A lone lysine sits in a loop of Immunity protein 8, from Actinomycetes, with an aspartate as its next neighbor. The site around it takes in the chain's opening methionine, several strands and a patch rich in aromatic side chains. The binder here is an antibody Fv. Every structure and outcome below is computed, and nothing has been measured.

The target, possibly one domain of the protein: MAIEYRLTLAGDIPLERVAELVSPEGFEESALPGYPRLLGADLQDTSGYTVSIYGGSDGYFDAEDDDGTQWEWEPDRHVNLVFHMPKDDPSGRSVPDMVRAVARVLAGRPEDAALVLNGNWLLLTRIAGILRRHRHAWWDNYGINDIFL

The starting Fv: VH: DVQLQESGPSLVKPSQTLSLTCSVTGDSVESGIWSWIRKFPGNRLEYMGYVLLLGVTYYNPSLKSRISITRDTSKNQYYLDLNSVTTEDTATYYCANEVTGYWGQGTLVTVSA VL: DIVLTQSPATLSVTPGNSVSLSCRASQSIYSYLHWYQQKSHESPRLLIKYASTLASGIPSRFSGSGSGTDFTLSINSVETEDFGMYFCQQDYSLTDTFGGGTKLEIK

Modelled complex:
């Protein structure tokens, strides 16, 4: 069963600008014929995950916060980065490396953003320049609170 | 080694809730990725969902209004509840650890009047 | 959903010979493909993880190859205990999918 983290940035952002930040070593076009544009980065050897990067319009996103409140967000134009995680991660580096990659993207881009686990758990938002971590137990479990101090 | 064993009813009536237990030995259900998979007549396998760290779940969208996966760390067990079953839910149900690839023996559940 | 197509549906082999089983994905799944064996009246058993990594306790006559969309499970010098069903499974997308299986049977 897959484990996915999705970072969504609001705005009409060129996919390459986001791809360069998440994978400075390179990325490739990976879309199938007849499908919308898709960039991919294979970081399995270095970080244990791969990243899919694609855009959309008329976005509607929801997630659950740790108090059970339903969070909703409706960016029009947007870009998604989906981190496809390994289930078997003996080094324990994949989640910390993913969060560091998210931090690089957020440092390189000013747009509103949200990070969601498996399409239902809200982990991080940046709205109008205000960064908030959500589900503090998740951050504590990985010992990565300092990435966004 | 991790070992998993399914238990629960073999016969369930339509509209009832199917409830299964997976008993785990050799590892803690608090860590790892613990899933339910079912095999329909005709060898088709369907991934139902999982529970992992901190109680994070994921459910197959085809089941998400009917399925619940929970755990009891004191008993080292995790559970499947599937509501409002029909005859199309007749299958062999397996519990599995996603990290090690170990599955239980499977339990046949028949849904009939 | 990502469709996994396994071929052939049935493969007949004499013990001692080698075989290859195919799994094809409807889109690139990089190396997020796993192989399982299921014998009659037994639970599925993980053979290969991440396209080519042998699972713990699996004999070295099993091997996997491929990436992207095309994947192969190879069994070098098939033994009588190897007969049964073989499934590929992907976990690239949140909705995990399985192939339809290949039955390996004695010729």
């Amino acid at each position: 069963m897959a484990i996915e983290y999705r970072l969504t940035l609001a705005g009409d952002i060129p996919l390459e600008r986001v791809a360069e930040l998440v994978s400075p070593e390179g990325f490739e076009e990976s879309a199938l014929p007849g499908y919308p544009r898709l960039l991919g980065a294979d970081l399995q050897d270095t970080s244990g995950y791969t990243v899919s990067i694609y855009g959309g319009s008329d976005g509607y996103f929801d997630a659950e916060d740790d108090d059970g409140t339903q969070w909703e967000w409706e960016p029009d134009r947007h870009v998604n980065l989906v981190f496809h995680m390994p289930k078997d991660d003996p080094s324990g580096r994949s989640v910390p490396d993913m969060v560091r990659a998210v931090a690089r993207v957020l440092a390189g881009r000013p747009e509103d953003a949200a990070l969601v686990l498996n399409g239902n758990w809200l982990l991080l938002t940046r709205i109008a320049g205000i960064l908030r971590r959500h589900r503090h137990a998740w951050w504590d479990n990985y010992g990565i609170n300092d990435i966004f101090l | 080694d991790v070992q998993l064993q399914e238990s629960g009813p073999s016969l369930v009536k339509p509209s009832q809730t199917l409830s299964l237990t997976c008993s785990v030995t050799g590892d803690s259900v608090e860590s790892g990725i613990w899933s339910w998979i079912r095999k329909f007549p005709g060898n088709r396998l369907e991934y139902m969902g999982y529970v992992l760290l901190l109680g994070v779940t994921y459910y197959n969208p085809s089941l998400k209004s009917r399925i619940s996966i929970t755990r009891d760390t004191s008993k080292n067990q995790y559970y499947l509840d599937l509501n409002s079953v029909t005859t199309e839910d007749t299958a062999t149900y397996y519990c599995a650890n996603e990290v090690t690839g170990y599955w239980g023996q499977g339990t046949l559940v028949t849904v009939s009047a | 959903d990502i469709v996994l197509t396994q071929s052939p549906a049935t493969l007949s082999v004499t013990p001692g010979n080698s075989v290859s089983l195919s799994c094809r994905a409807s889109q690139s799944i990089y190396s997020y493909l796993h192989w399982y064996q299921q014998k009659s009246h037994e639970s599925p058993r993980l053979l290969i993880k991440y396209a080519s990594t042998l699972a713990s306790g699996i004999p070295s006559r099993f091997s996997g190859s491929g990436s992207g969309t095309d994947f192969t499970l190879s069994i070098n010098s098939v033994e009588t205990e190897d007969f049964g069903m073989y499934f590929c499974q992907q976990d690239y997308s949140l909705t995990d999918t399985f192939g339809g299986g290949t039955k390996l049977e004695i010729k």

Numbering runs sequentially along each chain, with no antibody scheme applied. Binder residues carry VH or VL, and unprefixed residues belong to the target.

At the start, that lysine, Lys87, forms salt bridges with VH Glu98 and VL Asp91, while Met1 lies among VH tyrosines. CDR-H2 covers Leu117, Trp121 and the helix bearing Trp138, and VL tyrosines face Thr50 and His84. Each trial alters the best design so far, the incumbent.

If the binder undergoes VH Tyr58Arg, its complex with the target is predicted to form far less readily. The CDR-H2 tyrosine rests against Met1, whereas the arginine variant cannot be placed reliably at all. A flexible cation is probably a poor substitute for a ring beside methionine.

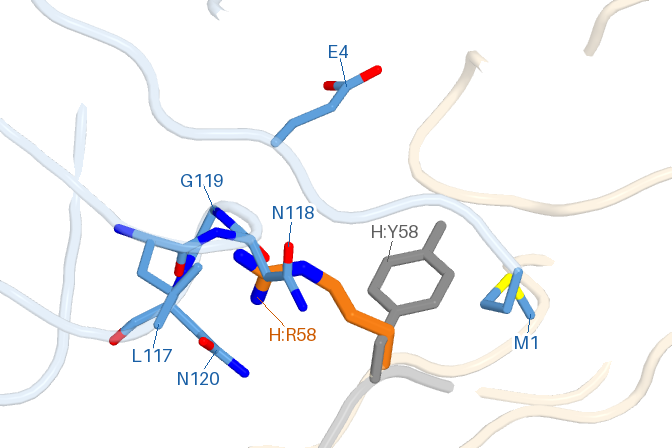
VH Tyr58Arg laid onto the earlier design's pose near Met1 and Asn118, with the old side chain gray, the new one orange and target residues blue. Dashes in these pictures mark polar contacts in a single prediction; the text counts only contacts that most of the models share.

VH Gly55Gln + VL Tyr92Met + VL Leu94Thr makes predicted binding weaker. In CDR-L3, methionine still touches His84 but lacks the tyrosine's side-chain hydrogen bonds to it and Ser52. Threonine keeps Glu4 while losing the leucine's reach to Ala2 and Asn118. VH Gln55 only grazes Trp121, as glycine does, so the VL losses are the likelier cause.

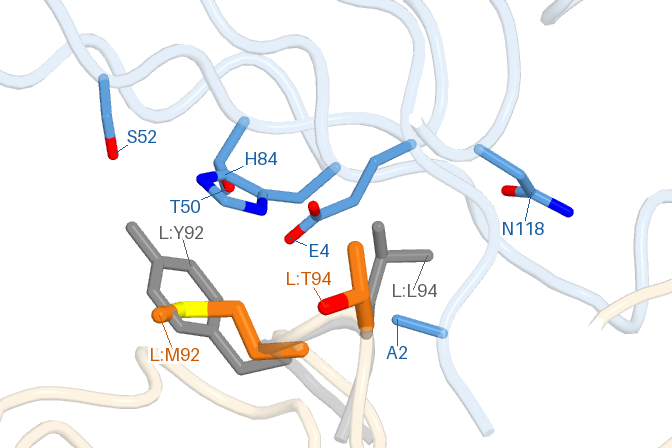
VL Tyr92Met + VL Leu94Thr, with Ala2, Glu4, Ser52, His84 and Asn118.

Introducing VH Leu53Ala + VH Val56Pro + VL Tyr92Asn sharply decreases predicted affinity. No dependable complex emerges. The original residues cover Asn141 and Tyr142, Leu117 and Trp121, and Ser52 and His84, respectively. Shorter side chains could leave gaps and proline could distort CDR-H2, but the blame cannot be divided.

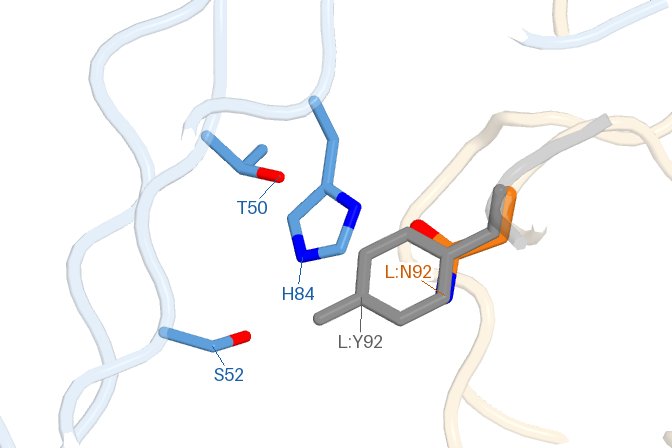
VL Tyr92Asn, with Thr50, Ser52 and His84.

Introduced into this binder, VH Tyr50Ser + VL Tyr32Arg is predicted to be roughly neutral. Serine stays against Met1 without the tyrosine's hydrogen bonds to Ala2 and Asn118. In CDR-L1, arginine trades contacts with Gln44, Thr50 and His84 for a hydrogen bond to the Met85 backbone. New packing by VH Leu52 on Ile3, and by VH Val99 on Lys87 and Asp88, may compensate. The incumbent stays.

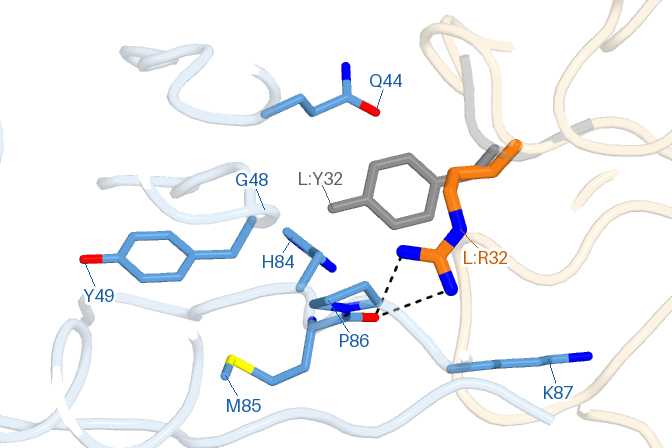
VL Tyr32Arg, with Gln44, His84 and Met85.

Modelled binding strength for the VL Tyr32Phe variant is lower than for the incumbent. The ring still meets Gln44, but the hydrogen bonds to Thr50 and His84 vanish with the hydroxyl. This position seems to value a hydrogen-bond donor, which tyrosine and arginine offer and phenylalanine does not.

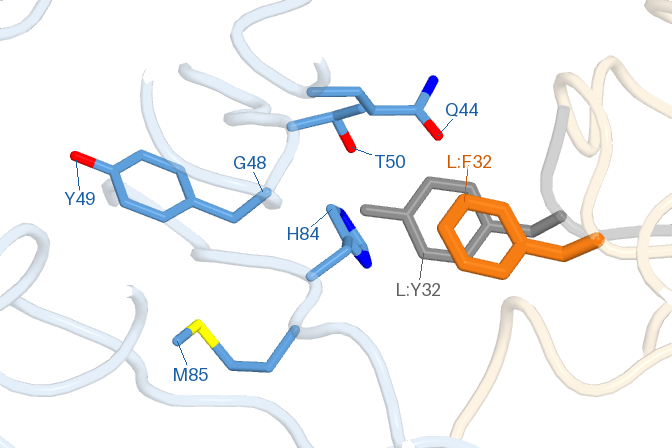
VL Tyr32Phe, with Gln44, Thr50 and His84.

With VH Glu98Lys, the complex is expected to form far less readily. The CDR-H3 glutamate pairs with Lys87 and hydrogen bonds to the Met1 backbone, while the lysine variant finds no convincing pose. Placing one positive charge against another is the likely trouble.

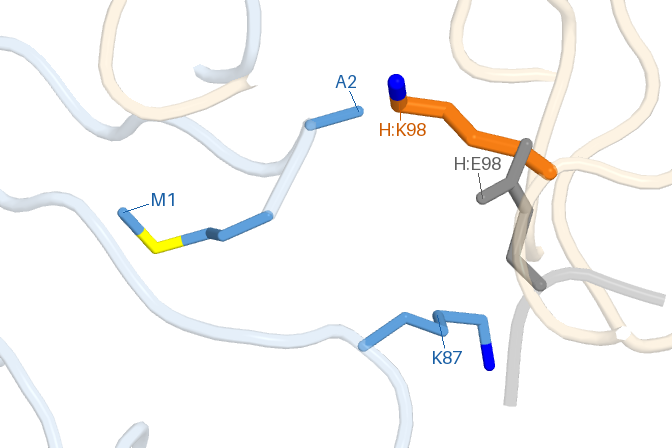
VH Glu98Lys, with Met1, Ala2 and Lys87.

VH Tyr50His + VL Leu94Lys makes computed binding much weaker. The modelled complex is too uncertain to read. The changes remove a tyrosine bonded to Ala2 and Asn118 and a leucine nestled among those residues and Glu4. Lysine might seem a natural partner for Glu4, but this pairing shows no benefit, and either change could be responsible.

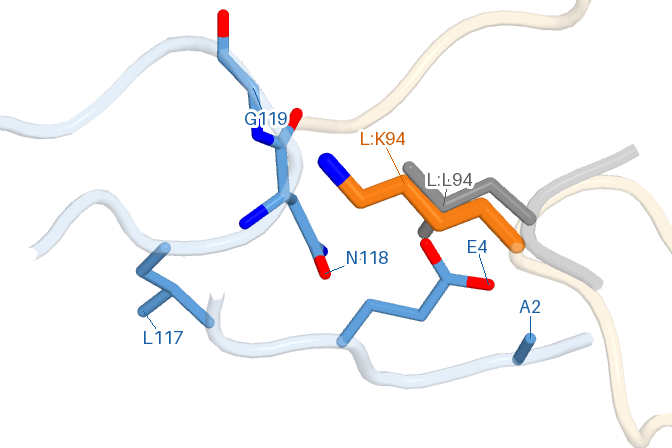
VL Leu94Lys laid onto the earlier design's pose, with Ala2, Glu4 and Asn118.

Introducing VH Val56Leu leaves predicted affinity about unchanged. Leucine keeps valine's contacts with Leu117 and Trp121 and adds Asn120, while nearby VH Leu54 loses Ala137. The patch apparently accepts a larger hydrophobic side chain without necessarily rewarding it, and valine stays.

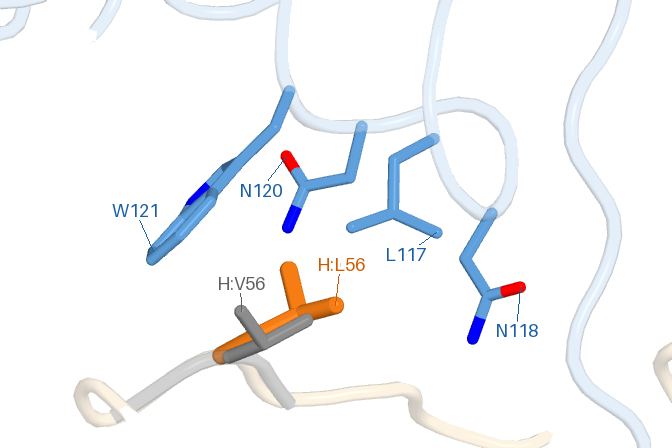
VH Val56Leu, with Leu117, Asn120 and Trp121.

VL Tyr50His comes out as a roughly neutral change for predicted binding. This CDR-L2 tyrosine lies on Pro86 and Asp88 and bonds to the backbone of Lys87 and Asp88. Histidine holds no lasting contact, but VH Tyr47 and VH Tyr50 switch from Met1 to Lys87, perhaps covering the loss. The change is not kept.

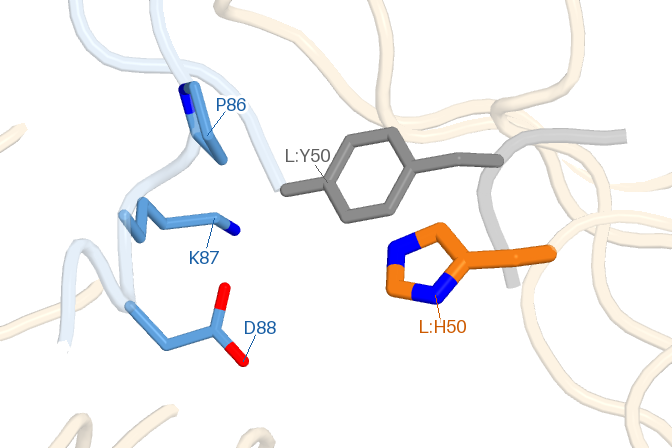
VL Tyr50His, with Pro86, Lys87 and Asp88.

Predicted binding strength for VH Val56Met + VH Val99Ile + VL Tyr30Trp is higher than for the incumbent. Methionine retains Leu117 and Trp121, and the VH Thr57 backbone gains a hydrogen bond to Trp121. Isoleucine settles against Asp88, which valine only brushes. In CDR-L1, tryptophan extends the tyrosine's footprint from Asp42 and Thr50 to Glu28 and Gly40. Fuller surface coverage plausibly helps, though no single change can claim the gain. All three carry forward.

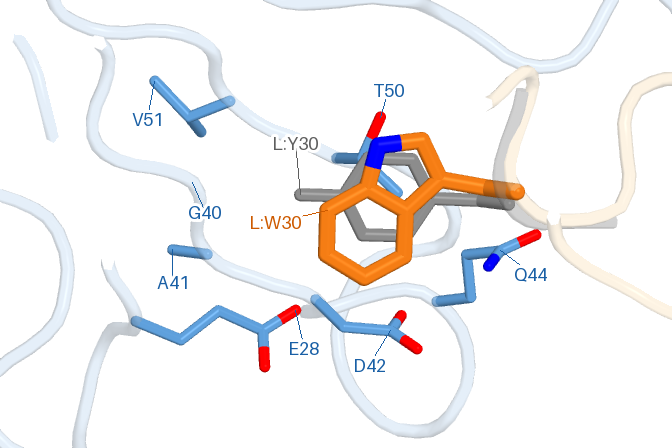
VL Tyr30Trp, with Glu28, Gly40, Asp42 and Thr50.

If the binder takes VH Tyr58Lys + VL Ser31Ala, the complex is predicted to form far less readily. No trustworthy pose remains. Alanine cannot make the serine's hydrogen bond to Gln44, and the tyrosine, now only skimming Asn118, again gives way to a cation. The echo of VH Tyr58Arg is suggestive, though such slight contact hardly explains the drop.

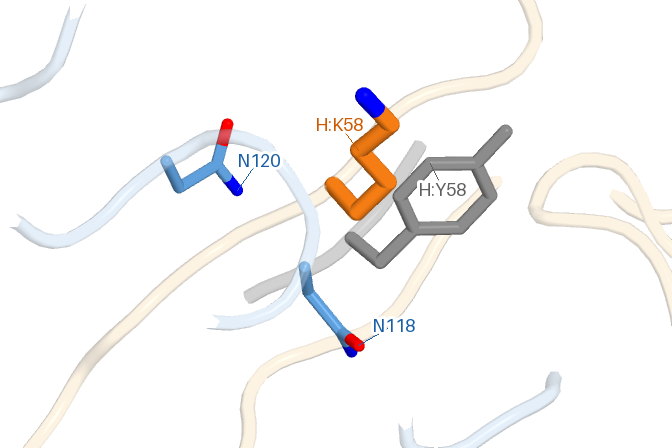
VH Tyr58Lys, with Asn118 and Asn120.

VH Ile33Asn + VL Tyr50Glu makes predicted binding much weaker. The CDR-H1 isoleucine sits against Ile3 and Lys87, whereas asparagine scarcely reaches Lys87. Glutamate loses the tyrosine's bond to the Lys87 backbone and finds no stable partner. Since histidine is tolerated at VL 50, lost hydrophobic packing at VH 33 or a new acid near Asp88 seems the likelier cost.

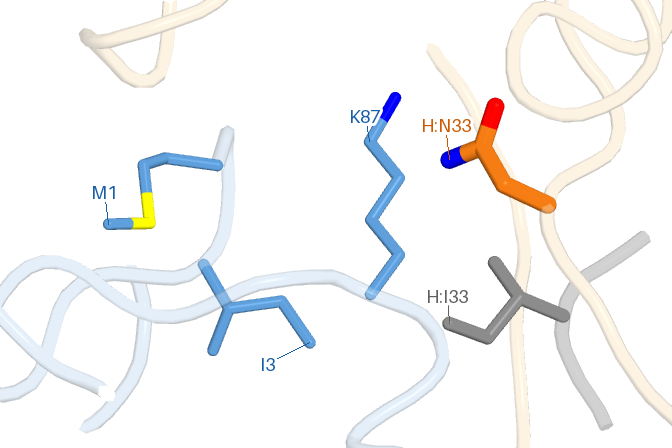
VH Ile33Asn, with Met1, Ile3 and Lys87.

Introducing VH Leu52Phe + VH Glu98Asp increases predicted affinity. Phenylalanine reaches Leu117, where leucine merely grazes Asn118, and neighboring VH Leu53 picks up Tyr142. The shorter aspartate bonds to the Met1 backbone but gives up the salt bridge to Lys87. Better hydrophobic packing may outweigh that loss, although the two changes are not separated. This becomes the incumbent.

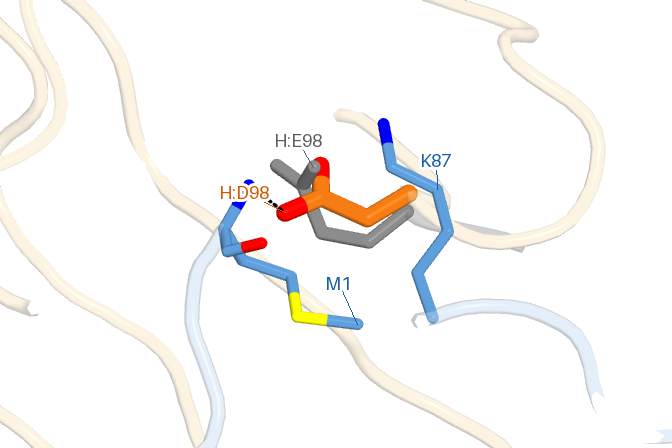
VH Glu98Asp, with Met1 and Lys87.

Introduced on its own, VL Asp96Glu is a predicted improvement for binding. In CDR-L3, the aspartate bonds to the backbone of Met1 and Ala2. Glutamate, one carbon longer, lies against Ala2 and forms a salt bridge with Lys87, and VH Asp98 now pairs with that lysine too. Several VH contacts with Met1 disappear, so the extra reach toward Lys87 appears to be worth more. The change is kept.

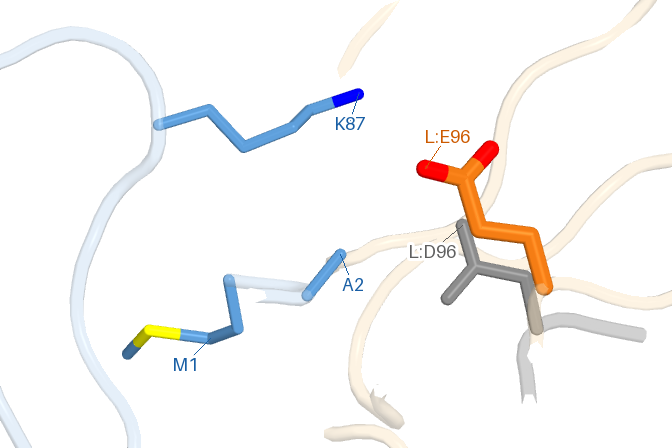
VL Asp96Glu, with Met1, Ala2 and Lys87.

Computed binding strength for VH Met56Ile + VH Tyr58Phe is lower than for the incumbent. Isoleucine still meets Leu117 and Trp121, but phenylalanine draws away from the tyrosine's partner, Asn118. Around them, VH Phe52 loses Leu117 and VH Leu53 loses Tyr142, while VH Leu54 changes partners. Either change could be unsettling the fit of CDR-H2.

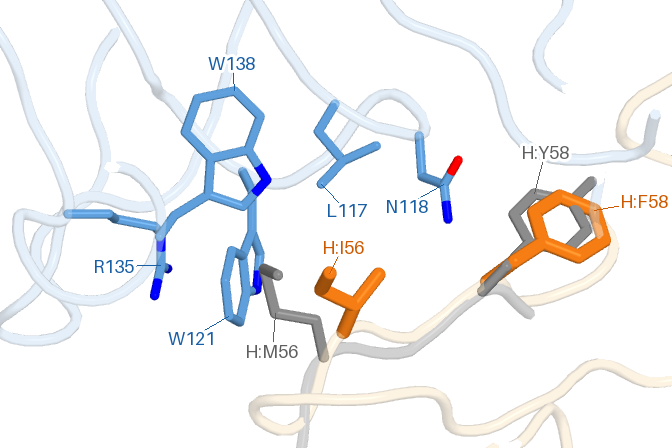
VH Met56Ile + VH Tyr58Phe, with Leu117, Asn118, Trp121 and Trp138.

With VH Tyr50His alone, the complex is predicted to form far less readily. Histidine touches Met1 but loses the tyrosine's hydrogen bonds to the Ala2 backbone and Asn118, and VL Tyr92 also lets go of Met1 and Ala2. Those missing bonds may not be the whole explanation, since serine lacks them too and is tolerated in an earlier design alongside VL Tyr32Arg.

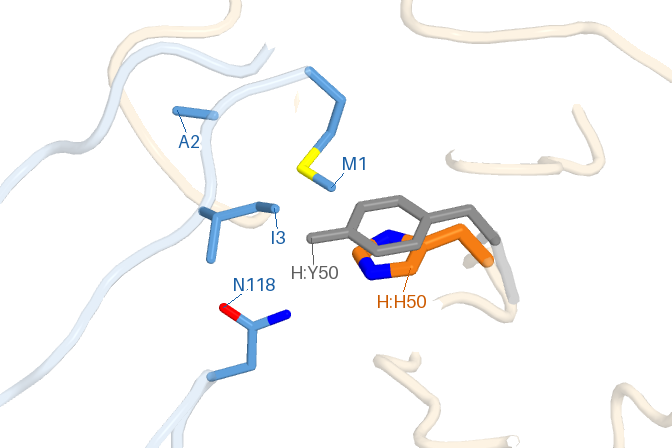
VH Tyr50His, with Met1, Ala2, Ile3 and Asn118.

VH Tyr58His + VL Tyr92His makes predicted binding weaker. VH His58 has only slight contact with Asn118. VL His92 stays with His84 but loses the tyrosine's contact with Met1 and its bonds to Ala2 and Thr50. The smaller rings probably span these gaps less well, though their shares of the loss are unknown.

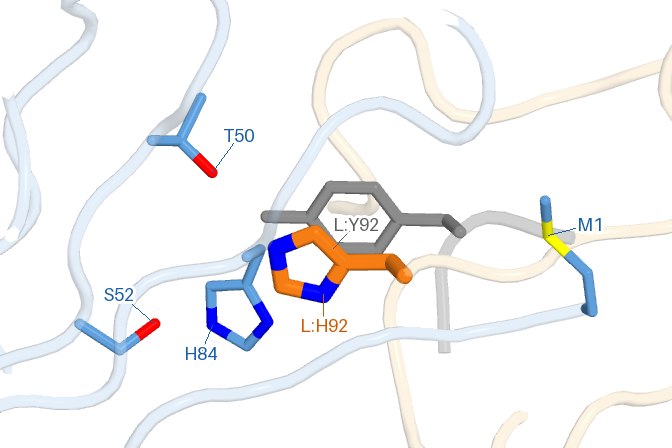
VL Tyr92His, with Met1, Thr50, Ser52 and His84.

The best design overall carries VH Leu52Phe + VH Val56Met + VH Glu98Asp + VH Val99Ile + VL Tyr30Trp + VL Asp96Glu. It is predicted to bind far better than the start, with a confidently modelled interface.

Its sequence: VH: DVQLQESGPSLVKPSQTLSLTCSVTGDSVESGIWSWIRKFPGNRLEYMGYVFLLGMTYYNPSLKSRISITRDTSKNQYYLDLNSVTTEDTATYYCANDITGYWGQGTLVTVSA VL: DIVLTQSPATLSVTPGNSVSLSCRASQSIWSYLHWYQQKSHESPRLLIKYASTLASGIPSRFSGSGSGTDFTLSINSVETEDFGMYFCQQDYSLTETFGGGTKLEIK

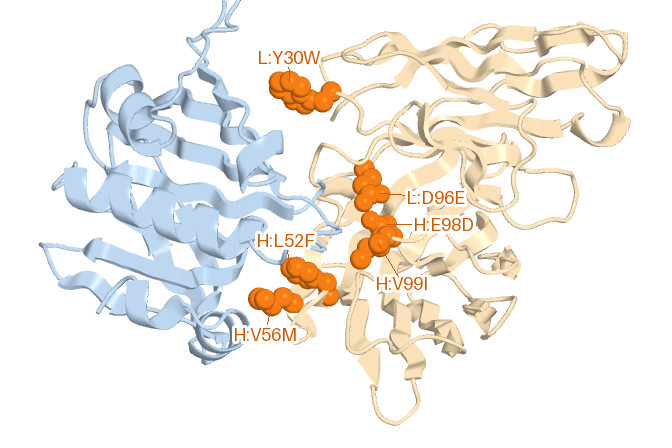
The whole final complex, with the target pale blue, the binder pale orange and side chains that differ from the start as orange spheres.

Against this target, the predictions favor acids around Lys87: aspartate at VH 98 and VL 91, and the longer glutamate at VL 96. They favor hydrophobic CDR-H2 side chains over the patch running from Leu117 and Trp121 to Trp138 and Tyr142, with phenylalanine at VH 52, leucines at VH 53 and 54, and methionine at VH 56. Isoleucines at VH 33 and 99 flank the lysine, leucine at VL 94 covers Ile3 and Glu4, and tryptophan at VL 30 covers Asp42 and Thr50. Most of these hydrophobic choices are tested only in combination.

The predictions also favor tyrosines that join packing with polar contacts, at VH 50 and VL 32 and 92, and retaining the one at VH 58, beside Asn118. The clearest things to avoid are positive charge at VH 58 or 98, histidine at VH 50, and a ring without its hydroxyl at VL 32.